Fitting a minibinder to sulfopyruvate decarboxylase

How does a small helical protein grip a surface that offers few charges to pair with? This site on the alpha subunit of sulfopyruvate decarboxylase is largely helical, with glycines that leave backbone exposed and nonpolar and aromatic side chains nearby.

Target sequence: MSISSKIVDDFIAEGVEFITTVPCKQLAGVIDEVEARPEIHHVPSNKEDEGMGLCAGAFMGGKKPAIIMQNTAIGVTINTLATLTQYYRMPLPMLISYRGELREPVACQVEMAVHTKALLNQMLIPTFHFHKESDAAELPEILKYTFMCNKPVAILTDASFWGGYGDQ

Starting binder, 69 residues: GSLRQNFLTSARMAEYLGLFPQFKKNIAERQLEKLEDEEFKKEVIEMMAKAEDVDEVVEVMVTVQENLN

Backbone model:
């Protein structure tokens, strides 16, 4: 079983029925798994803040949501997270491709790693960081926490977790 | 996006999914949880009862959020 398949299995087991995704190379495997699963209504997004709005709509419509996105877009989601997701106390697991850590080959991405965690912390968003595949054993409990507490929750997945940067 | 645009995106997604009645019900419940003024709660209940489509529900959401506190 691939790590991508395991992640999507965990979403399904916790009742997630709606997933929006913003594509990137590191997330291609998990996005392909989402596309393959008839249990999930998948809506690709061009922008992460639009994706946040779609998830809020699905949730208030009665479907548990998730978003799959990059850390580089966290800044454009702040307004929607604050005024919609957090304001109305909506659960949202956010699976985030996290760049800019150790062994990052693109120098400008190193600064984004610092900004991402600082912004999530400032917004009081509970944040969990997966560095290796075995860390994903915690995903079911993080999802239960998210849907129990009715708040957005960040799950950072770095290059080490995905097995490197691949064809960069 | 703007406050109104974010609410439109959400309500339109619920409508596209065929889930707008549930969206309206759940939003109204969350609005009443946030409100403390009993007179304004009554106004919100009345406004939501009259709201029939996405645009009308979104205008209630904007009204509530701009007048909260």
């Amino acid at each position: 079983m691939s790590i991508s398949s395991k992640i999507v299995d965990d979403f399904i087991a916790e009742g997630v029925e709606f997933i929006t995704t913003v594509p990137c190379k590191q997330l291609a495997g998990v996005i392909d798994e989402v596309e393959a699963r008839p249990e999930i209504h998948h809506v690709p997004s061009n922008k992460e803040d639009e994706g946040m709005g779609l998830c809020a709509g699905a949730f208030m419509g009665g479907k548990k949501p998730a978003i799959i996105m990059q850390n580089t877009a966290i800044g454009v989601t702040i307004n929607t997270l604050a005024t919609l997701t957090q304001y109305y106390r909506m659960p949202l697991p956010m699976l985030i491709s996290y760049r800019g850590e150790l062994r990052e080959p693109v120098a400008c991405q190193v600064e984004m790693a610092v900004h991402t965690k600082a912004l999530l912390n400032q917004m009081l968003i509970p944040t969990f960081h997966f560095h290796k595949e075995s860390d994903a054993a915690e995903l079911p409990e993080i999802l239960k926490y998210t849907f129990m507490c009715n708040k957005p929750v960040a799950i950072l997945t770095d290059a080490s977790f995905w097995g490197g940067y691949g064809d960069q | 996006g703007s406050l109104r645009q974010n609410f439109l995106t959400s309500a339109r997604m619920a409508e596209y999914l065929g889930l707008f009645p549930q969206f309206k019900k759940n939003i109204a419940e969350r609005q009443l949880e946030k409100l403390e003024d009993e007179e304004f709660k009554k106004e919100v209940i009345e406004m939501m009862a009259k709201a029939e489509d996405v645009d009308e529900v979104v205008e209630v959401m904007v009204t509530v959020q701009e007048n909260l506190n």

Nothing here is measured: the structures are predicted, and each effect is judged by a computed score for the interface. Every candidate is compared with the incumbent, the best design so far. Substitutions always refer to the binder.

What does Ala14→Ile do in the first helix, where alanine only grazes the target's Gly57? The modelled interface deteriorates sharply. No reliable binding arrangement emerges, probably because a branched side chain cannot fit so close to the target's backbone.

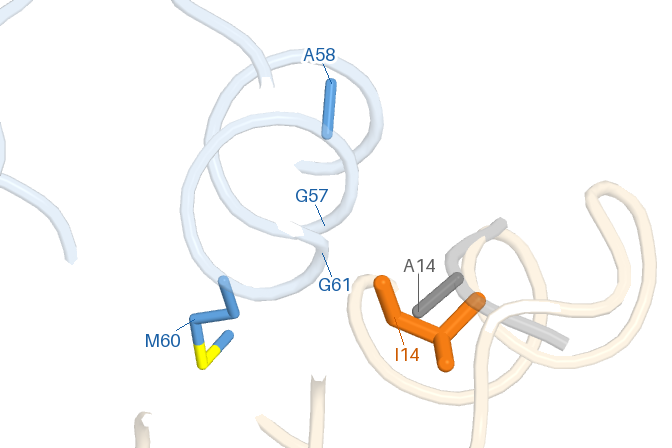
Ala14→Ile, with the old side chain gray, the new one orange and target residues Gly57, Ala58, Met60 and Gly61 blue. Only one of the repeated predictions is pictured each time, with dashes for its possible hydrogen bonds; a bond that most other predictions lack is treated as absent in the text.

How does the more flexible Ala14→Lys fare at that same light contact with Gly57? It is far inferior by the score. The model again cannot place the binder, and the failure of two such different side chains suggests a shortage of room.

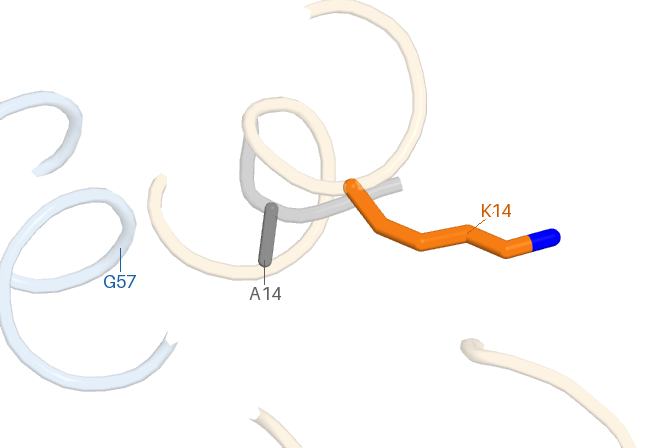
Ala14→Lys beside target Gly57.

What about Asn26→Leu + Arg30→Met in the second helix? Asn26 touches the target's Met60 and hydrogen-bonds to its backbone; Arg30 lies against Met60 and Tyr88 and bonds to the backbone of Tyr88 and Arg89. Predicted affinity falls. Both replacements keep the packing, but neither side chain can make those bonds. That loss probably outweighs new contacts elsewhere, though the blame cannot be divided.

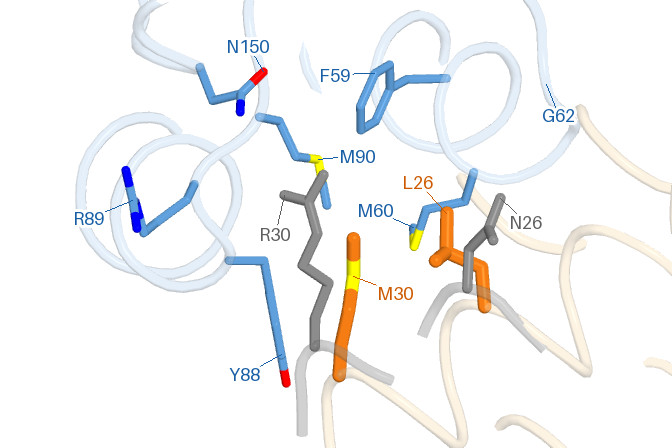
Asn26→Leu + Arg30→Met near target Met60, Tyr88 and Arg89.

Is Phe23→Leu a conservative change? The ring rests on the target's Gly57 and Met60, and the backbone hydrogen-bonds to that of Met60. Predicted affinity falls steeply. No dependable complex forms, suggesting that hydrophobicity alone cannot replace a broad ring over a glycine.

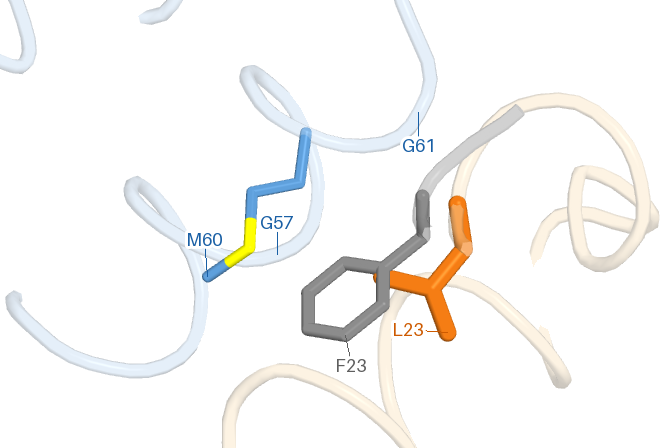
Phe23→Leu with target Gly57, Met60 and Gly61.

What follows from Gln65→Pro in the fourth helix, where glutamine touches the target's Tyr87 and bonds to the backbone of Thr83? The score hardly moves, so the starting design stays. Proline keeps only the Tyr87 contact, while the binder's Ile27 and Gln31 reach Tyr88. The hydrogen bond seems dispensable, or compensated.

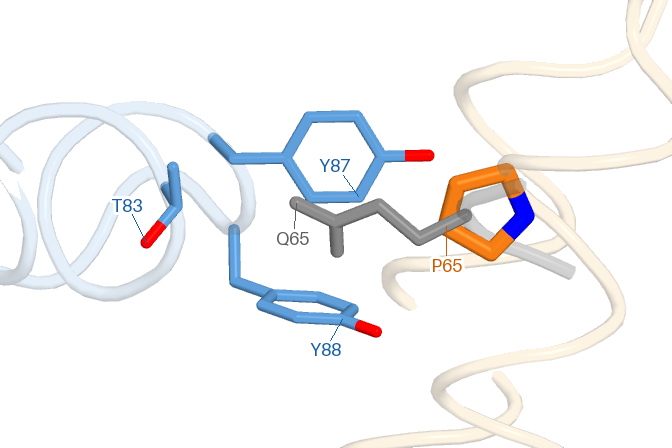
Gln65→Pro with target Thr83, Tyr87 and Tyr88.

What if Phe23→Gln puts an amide where the ring meets Gly57 and Met60? This candidate is far inferior by the score. Its placement is uncertain; glutamine presumably covers the patch poorly and is costly to strip of water.

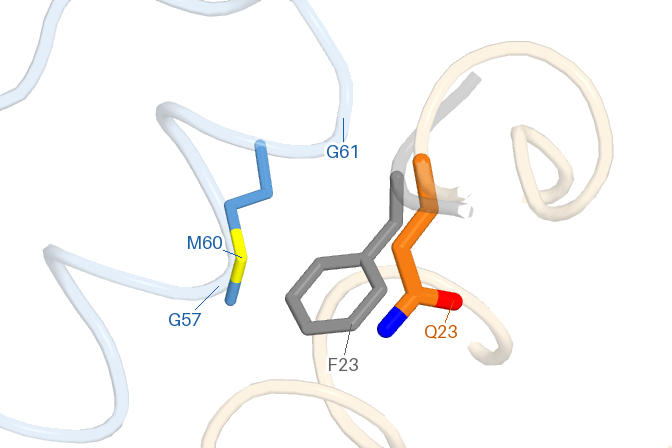
Phe23→Gln with target Gly57, Met60 and Gly61.

How does Phe40→Lys + Gln65→Met compare? Phe40, in the third helix, has no lasting target contact, while Gln65 meets Thr83 and Tyr87. The modelled interface improves, and this becomes the incumbent. Met65 gives up the hydrogen bond but spans the target's Tyr87 and Tyr88, and the binder's Ile27 and Gln31 also touch Tyr88. Better coverage of the rings is a plausible cause, though Lys40, still without steady contact, could contribute indirectly.

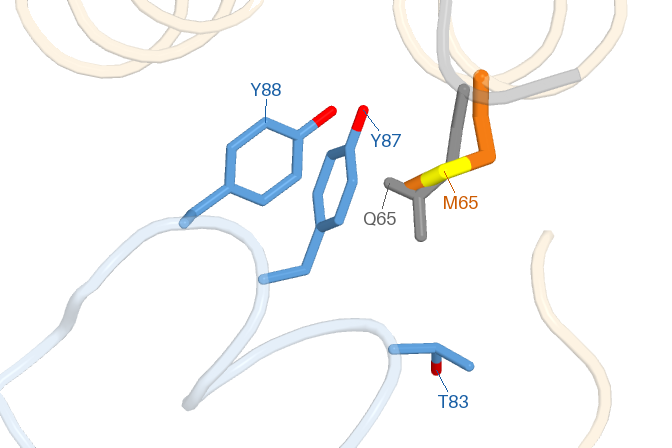
Gln65→Met with target Thr83, Tyr87 and Tyr88.

Does Lys34→Arg matter, given that this second-helix lysine leans on the target's Tyr87 and bonds to its backbone? Predicted affinity holds steady, and the incumbent stays. Arginine keeps the packing, loses the bond and approaches the target's similarly charged Arg89. New contacts from the binder's Leu3, Met61 and Met65 may offset this.

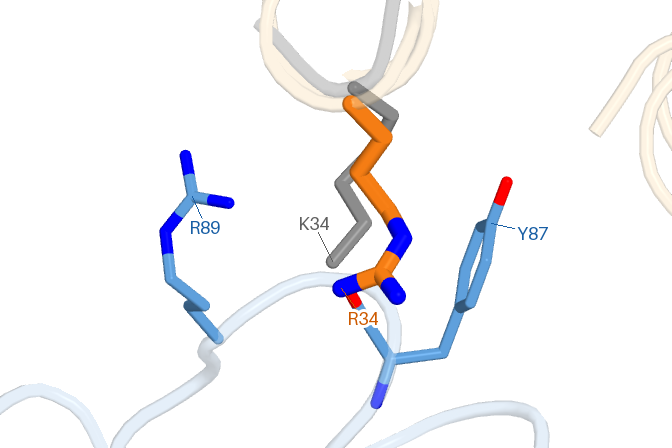
Lys34→Arg with target Tyr87 and Arg89.

What is the effect of Asn6→Val in the first helix, where asparagine touches and hydrogen-bonds to the target's Thr80? The two designs are about level, so nothing is adopted. Valine merely brushes Gly53, Thr80 and Leu84, and the binder's Ser10 loses contact with the target's Ala56. The bond to Thr80 apparently contributes little.

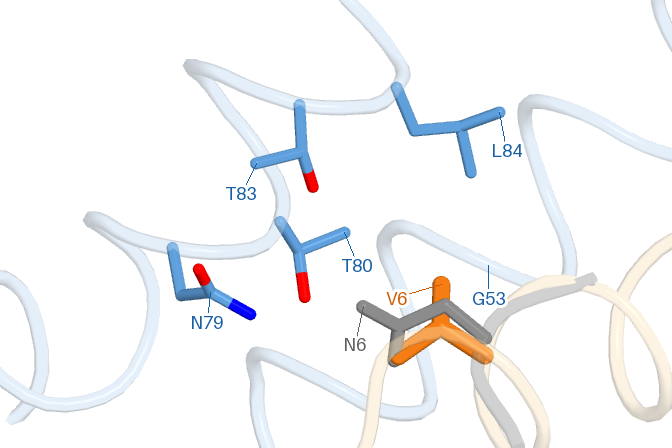
Asn6→Val near target Gly53, Thr80 and Leu84.

Can Phe23→Val take over the ring's contacts with Gly57 and Met60? The modelled interface deteriorates severely. No convincing fit is found, as might be expected if the short valine leaves the patch uncovered.

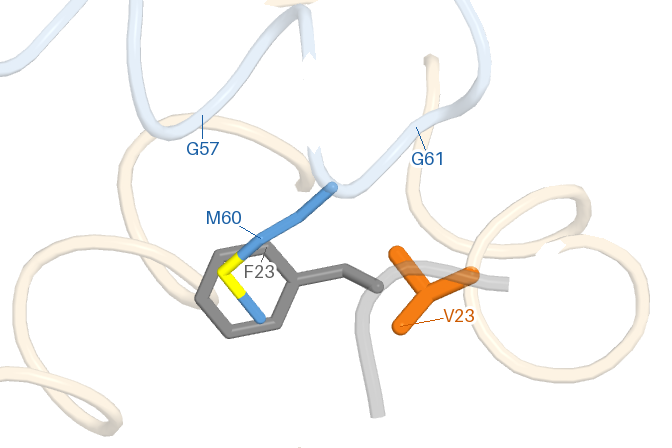
Phe23→Val with target Gly57, Met60 and Gly61.

What comes of Phe23→Pro + Glu33→Lys, which changes both the ring on Gly57 and Met60 and the second helix's salt bridge to the target's Arg89? Predicted affinity plunges. The binder has no trustworthy position. Losing the ring could suffice, but proline may also distort the helix, and lysine may repel Arg89.

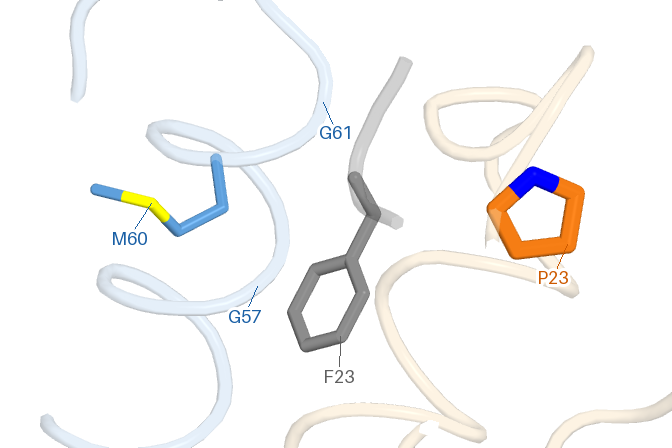
Phe23→Pro, laid onto the earlier design's pose, with target Gly57, Met60 and Gly61.

Where does Asn26→Met + Met65→Tyr stand? Asn26 bonds to the backbone of the target's Met60, and Met65 spans Tyr87 and Tyr88. The pair is inferior by the score. Met26 keeps the packing without the bond, and Tyr65 trades Tyr88 for Thr83. Either loss could be responsible, despite added contacts elsewhere.

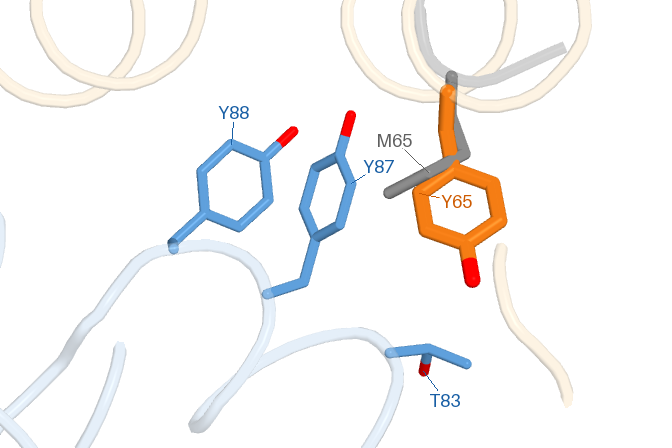
Met65→Tyr with target Thr83, Tyr87 and Tyr88.

What happens with Glu33→Ile + Lys34→Arg, replacing the salt bridge partner of Arg89 and the lysine bonded to Tyr87? The modelled interface is essentially unchanged, and the incumbent remains. Ile33 makes no steady contact, while Arg34 again rests on Tyr87 near Arg89. Since Lys34→Arg alone is neutral too, the salt bridge looks optional.

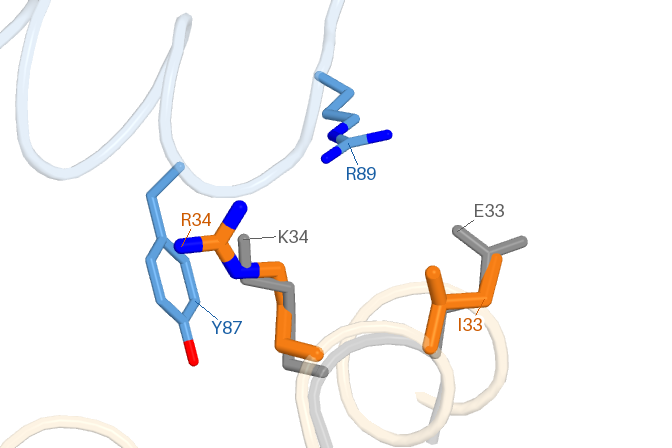
Glu33→Ile + Lys34→Arg with target Tyr87 and Arg89.

And Gly1→Tyr + Asn26→Ile? In the incumbent, the terminal glycine's backbone bonds to the target's Asp49 and Asn79, and Asn26 bonds to Met60. Predicted affinity drops drastically. With no credible complex to inspect, the cause stays open: tyrosine may crowd the terminus, and isoleucine cannot supply asparagine's bond.

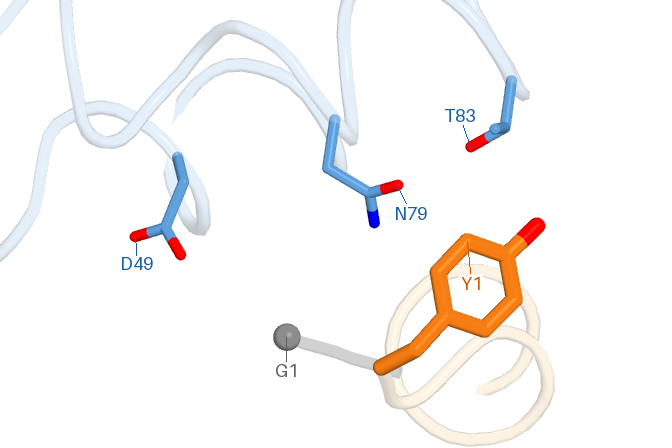
Gly1→Tyr, laid onto the earlier design's pose, with target Asp49, Asn79 and Thr83.

What does Gln31→Met do where the second helix meets the target's Tyr88? It is superior by the score and joins the incumbent. Methionine touches the same residue, so the contacts alone do not explain the gain. A nonpolar side chain probably suits the ring better than an amide does.

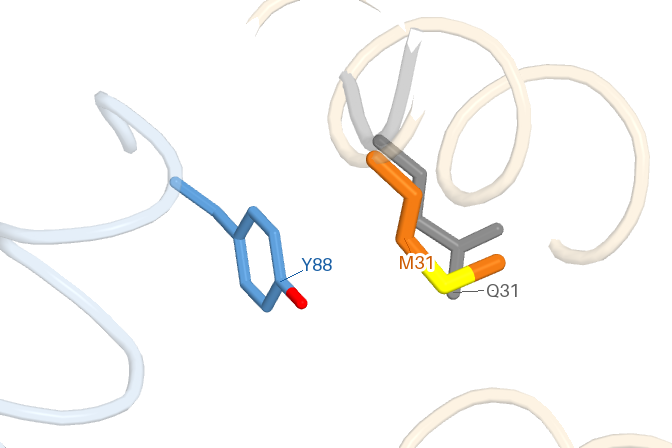
Gln31→Met with target Tyr88.

How does Phe7→His behave in the first helix, where phenylalanine nestles against the target's Leu84 and Tyr88? Predicted affinity is much the same, and Phe7 stays. Histidine keeps both contacts and hydrogen-bonds to Tyr88, with small rearrangements elsewhere. The new bond may just repay the cost of burying a more polar ring.

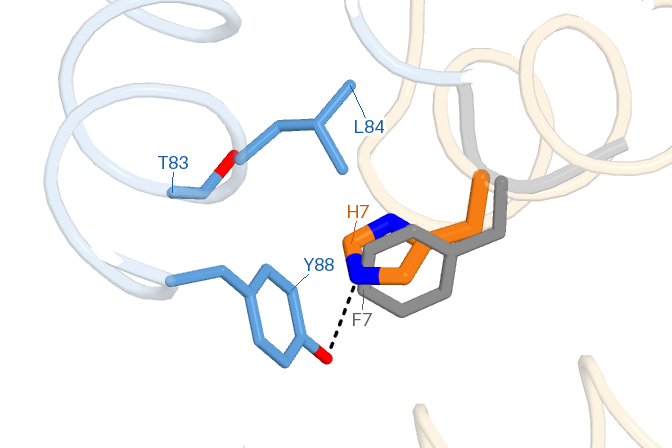
Phe7→His with target Thr83, Leu84 and Tyr88.

What does reversing a charge with Lys34→Glu do to the residue that touches Tyr87 and bonds to its backbone? The modelled interface deteriorates. Glutamate keeps the packing and gains a salt bridge to the target's Arg89, but loses the backbone bond. Arginine loses that bond harmlessly, so the negative charge is the likelier culprit, perhaps unwelcome beside Tyr87's carbonyl or the binder's own Glu33.

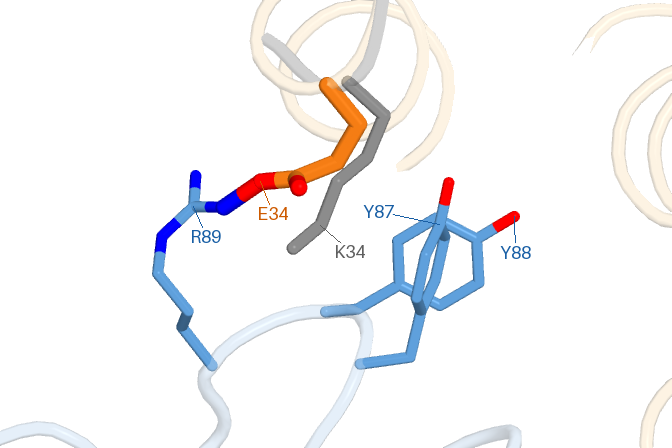
Lys34→Glu with target Tyr87, Tyr88 and Arg89.

How does Asn6→Gln + Met65→His fare, given Asn6's bond to Thr80 and Met65's contact with both tyrosines? Predicted affinity rises, making this the incumbent. Gln6 touches Thr80 without bonding, while His65 keeps both tyrosines and hydrogen-bonds to Tyr88. The binder's Leu3 gains the target's Thr83 and Met13 gains Val43, while Gly1 loses Asn79 and Ile27 loses Tyr88. Histidine's bond is an attractive explanation, but neither substitution is tested alone.

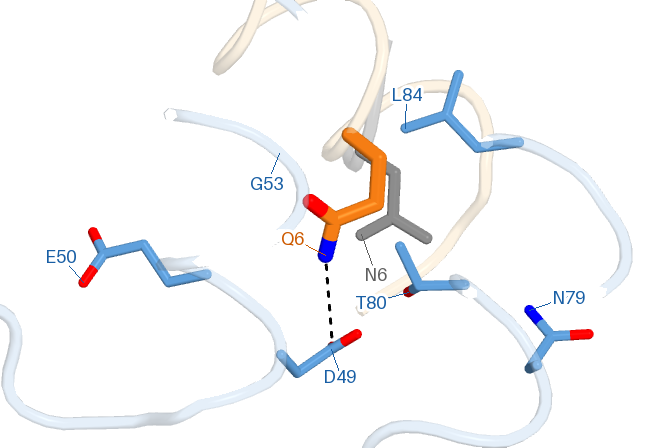
Asn6→Gln near target Gly53, Asn79, Thr80 and Leu84.

What results from Phe23→Leu + Met31→Ile, altering the ring on Gly57 and Met60 and the methionine on Tyr88? The candidate is far inferior by the score. No well-defined complex appears. Phe23→Leu does this alone in the starting design, so little can be inferred about Ile31.

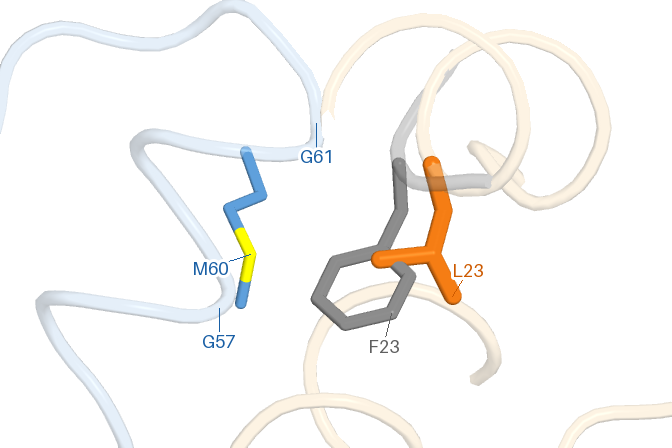
Phe23→Leu with target Gly57, Met60 and Gly61.

The best design overall therefore carries Asn6→Gln + Gln31→Met + Phe40→Lys + Gln65→His. It is far superior to the start by the score, and its interface is predicted with confidence.

Final binder: GSLRQQFLTSARMAEYLGLFPQFKKNIAERMLEKLEDEEKKKEVIEMMAKAEDVDEVVEVMVTVHENLN

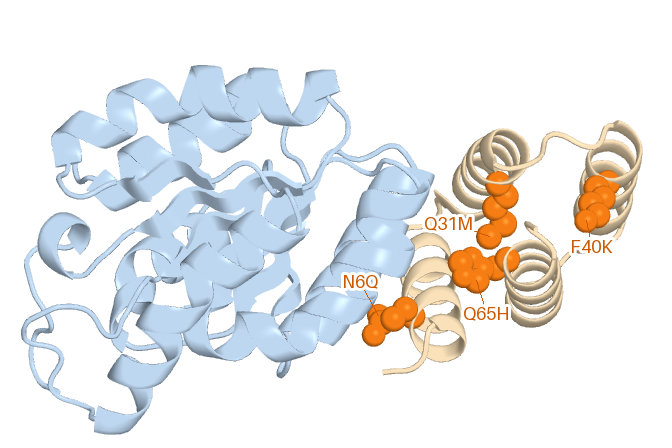
The final complex, with the target pale blue, the binder pale orange and side chains that differ from the start as orange spheres.

What does this target want? Against its Gly57 and Met60, the predictions favor a small residue at binder position 14 and phenylalanine at 23. They also favor keeping Asn26 and Arg30, which bond to target backbone, although these are only ever changed in pairs. The binder's Thr9, Ser10, Met13 and Leu17 extend the modelled interface across the target's Gly53, Leu54 and Phe18, but go untested.

Around the target's Tyr87 and Tyr88, the predictions favor methionine at binder position 31, phenylalanine or histidine at 7, lysine or arginine at 34, and, less certainly, methionine or histidine at 65. Positions 6 and 33 appear tolerant. They argue against bulk at 14, smaller nonaromatic residues at 23 and glutamate at 34, even when it offers a salt bridge.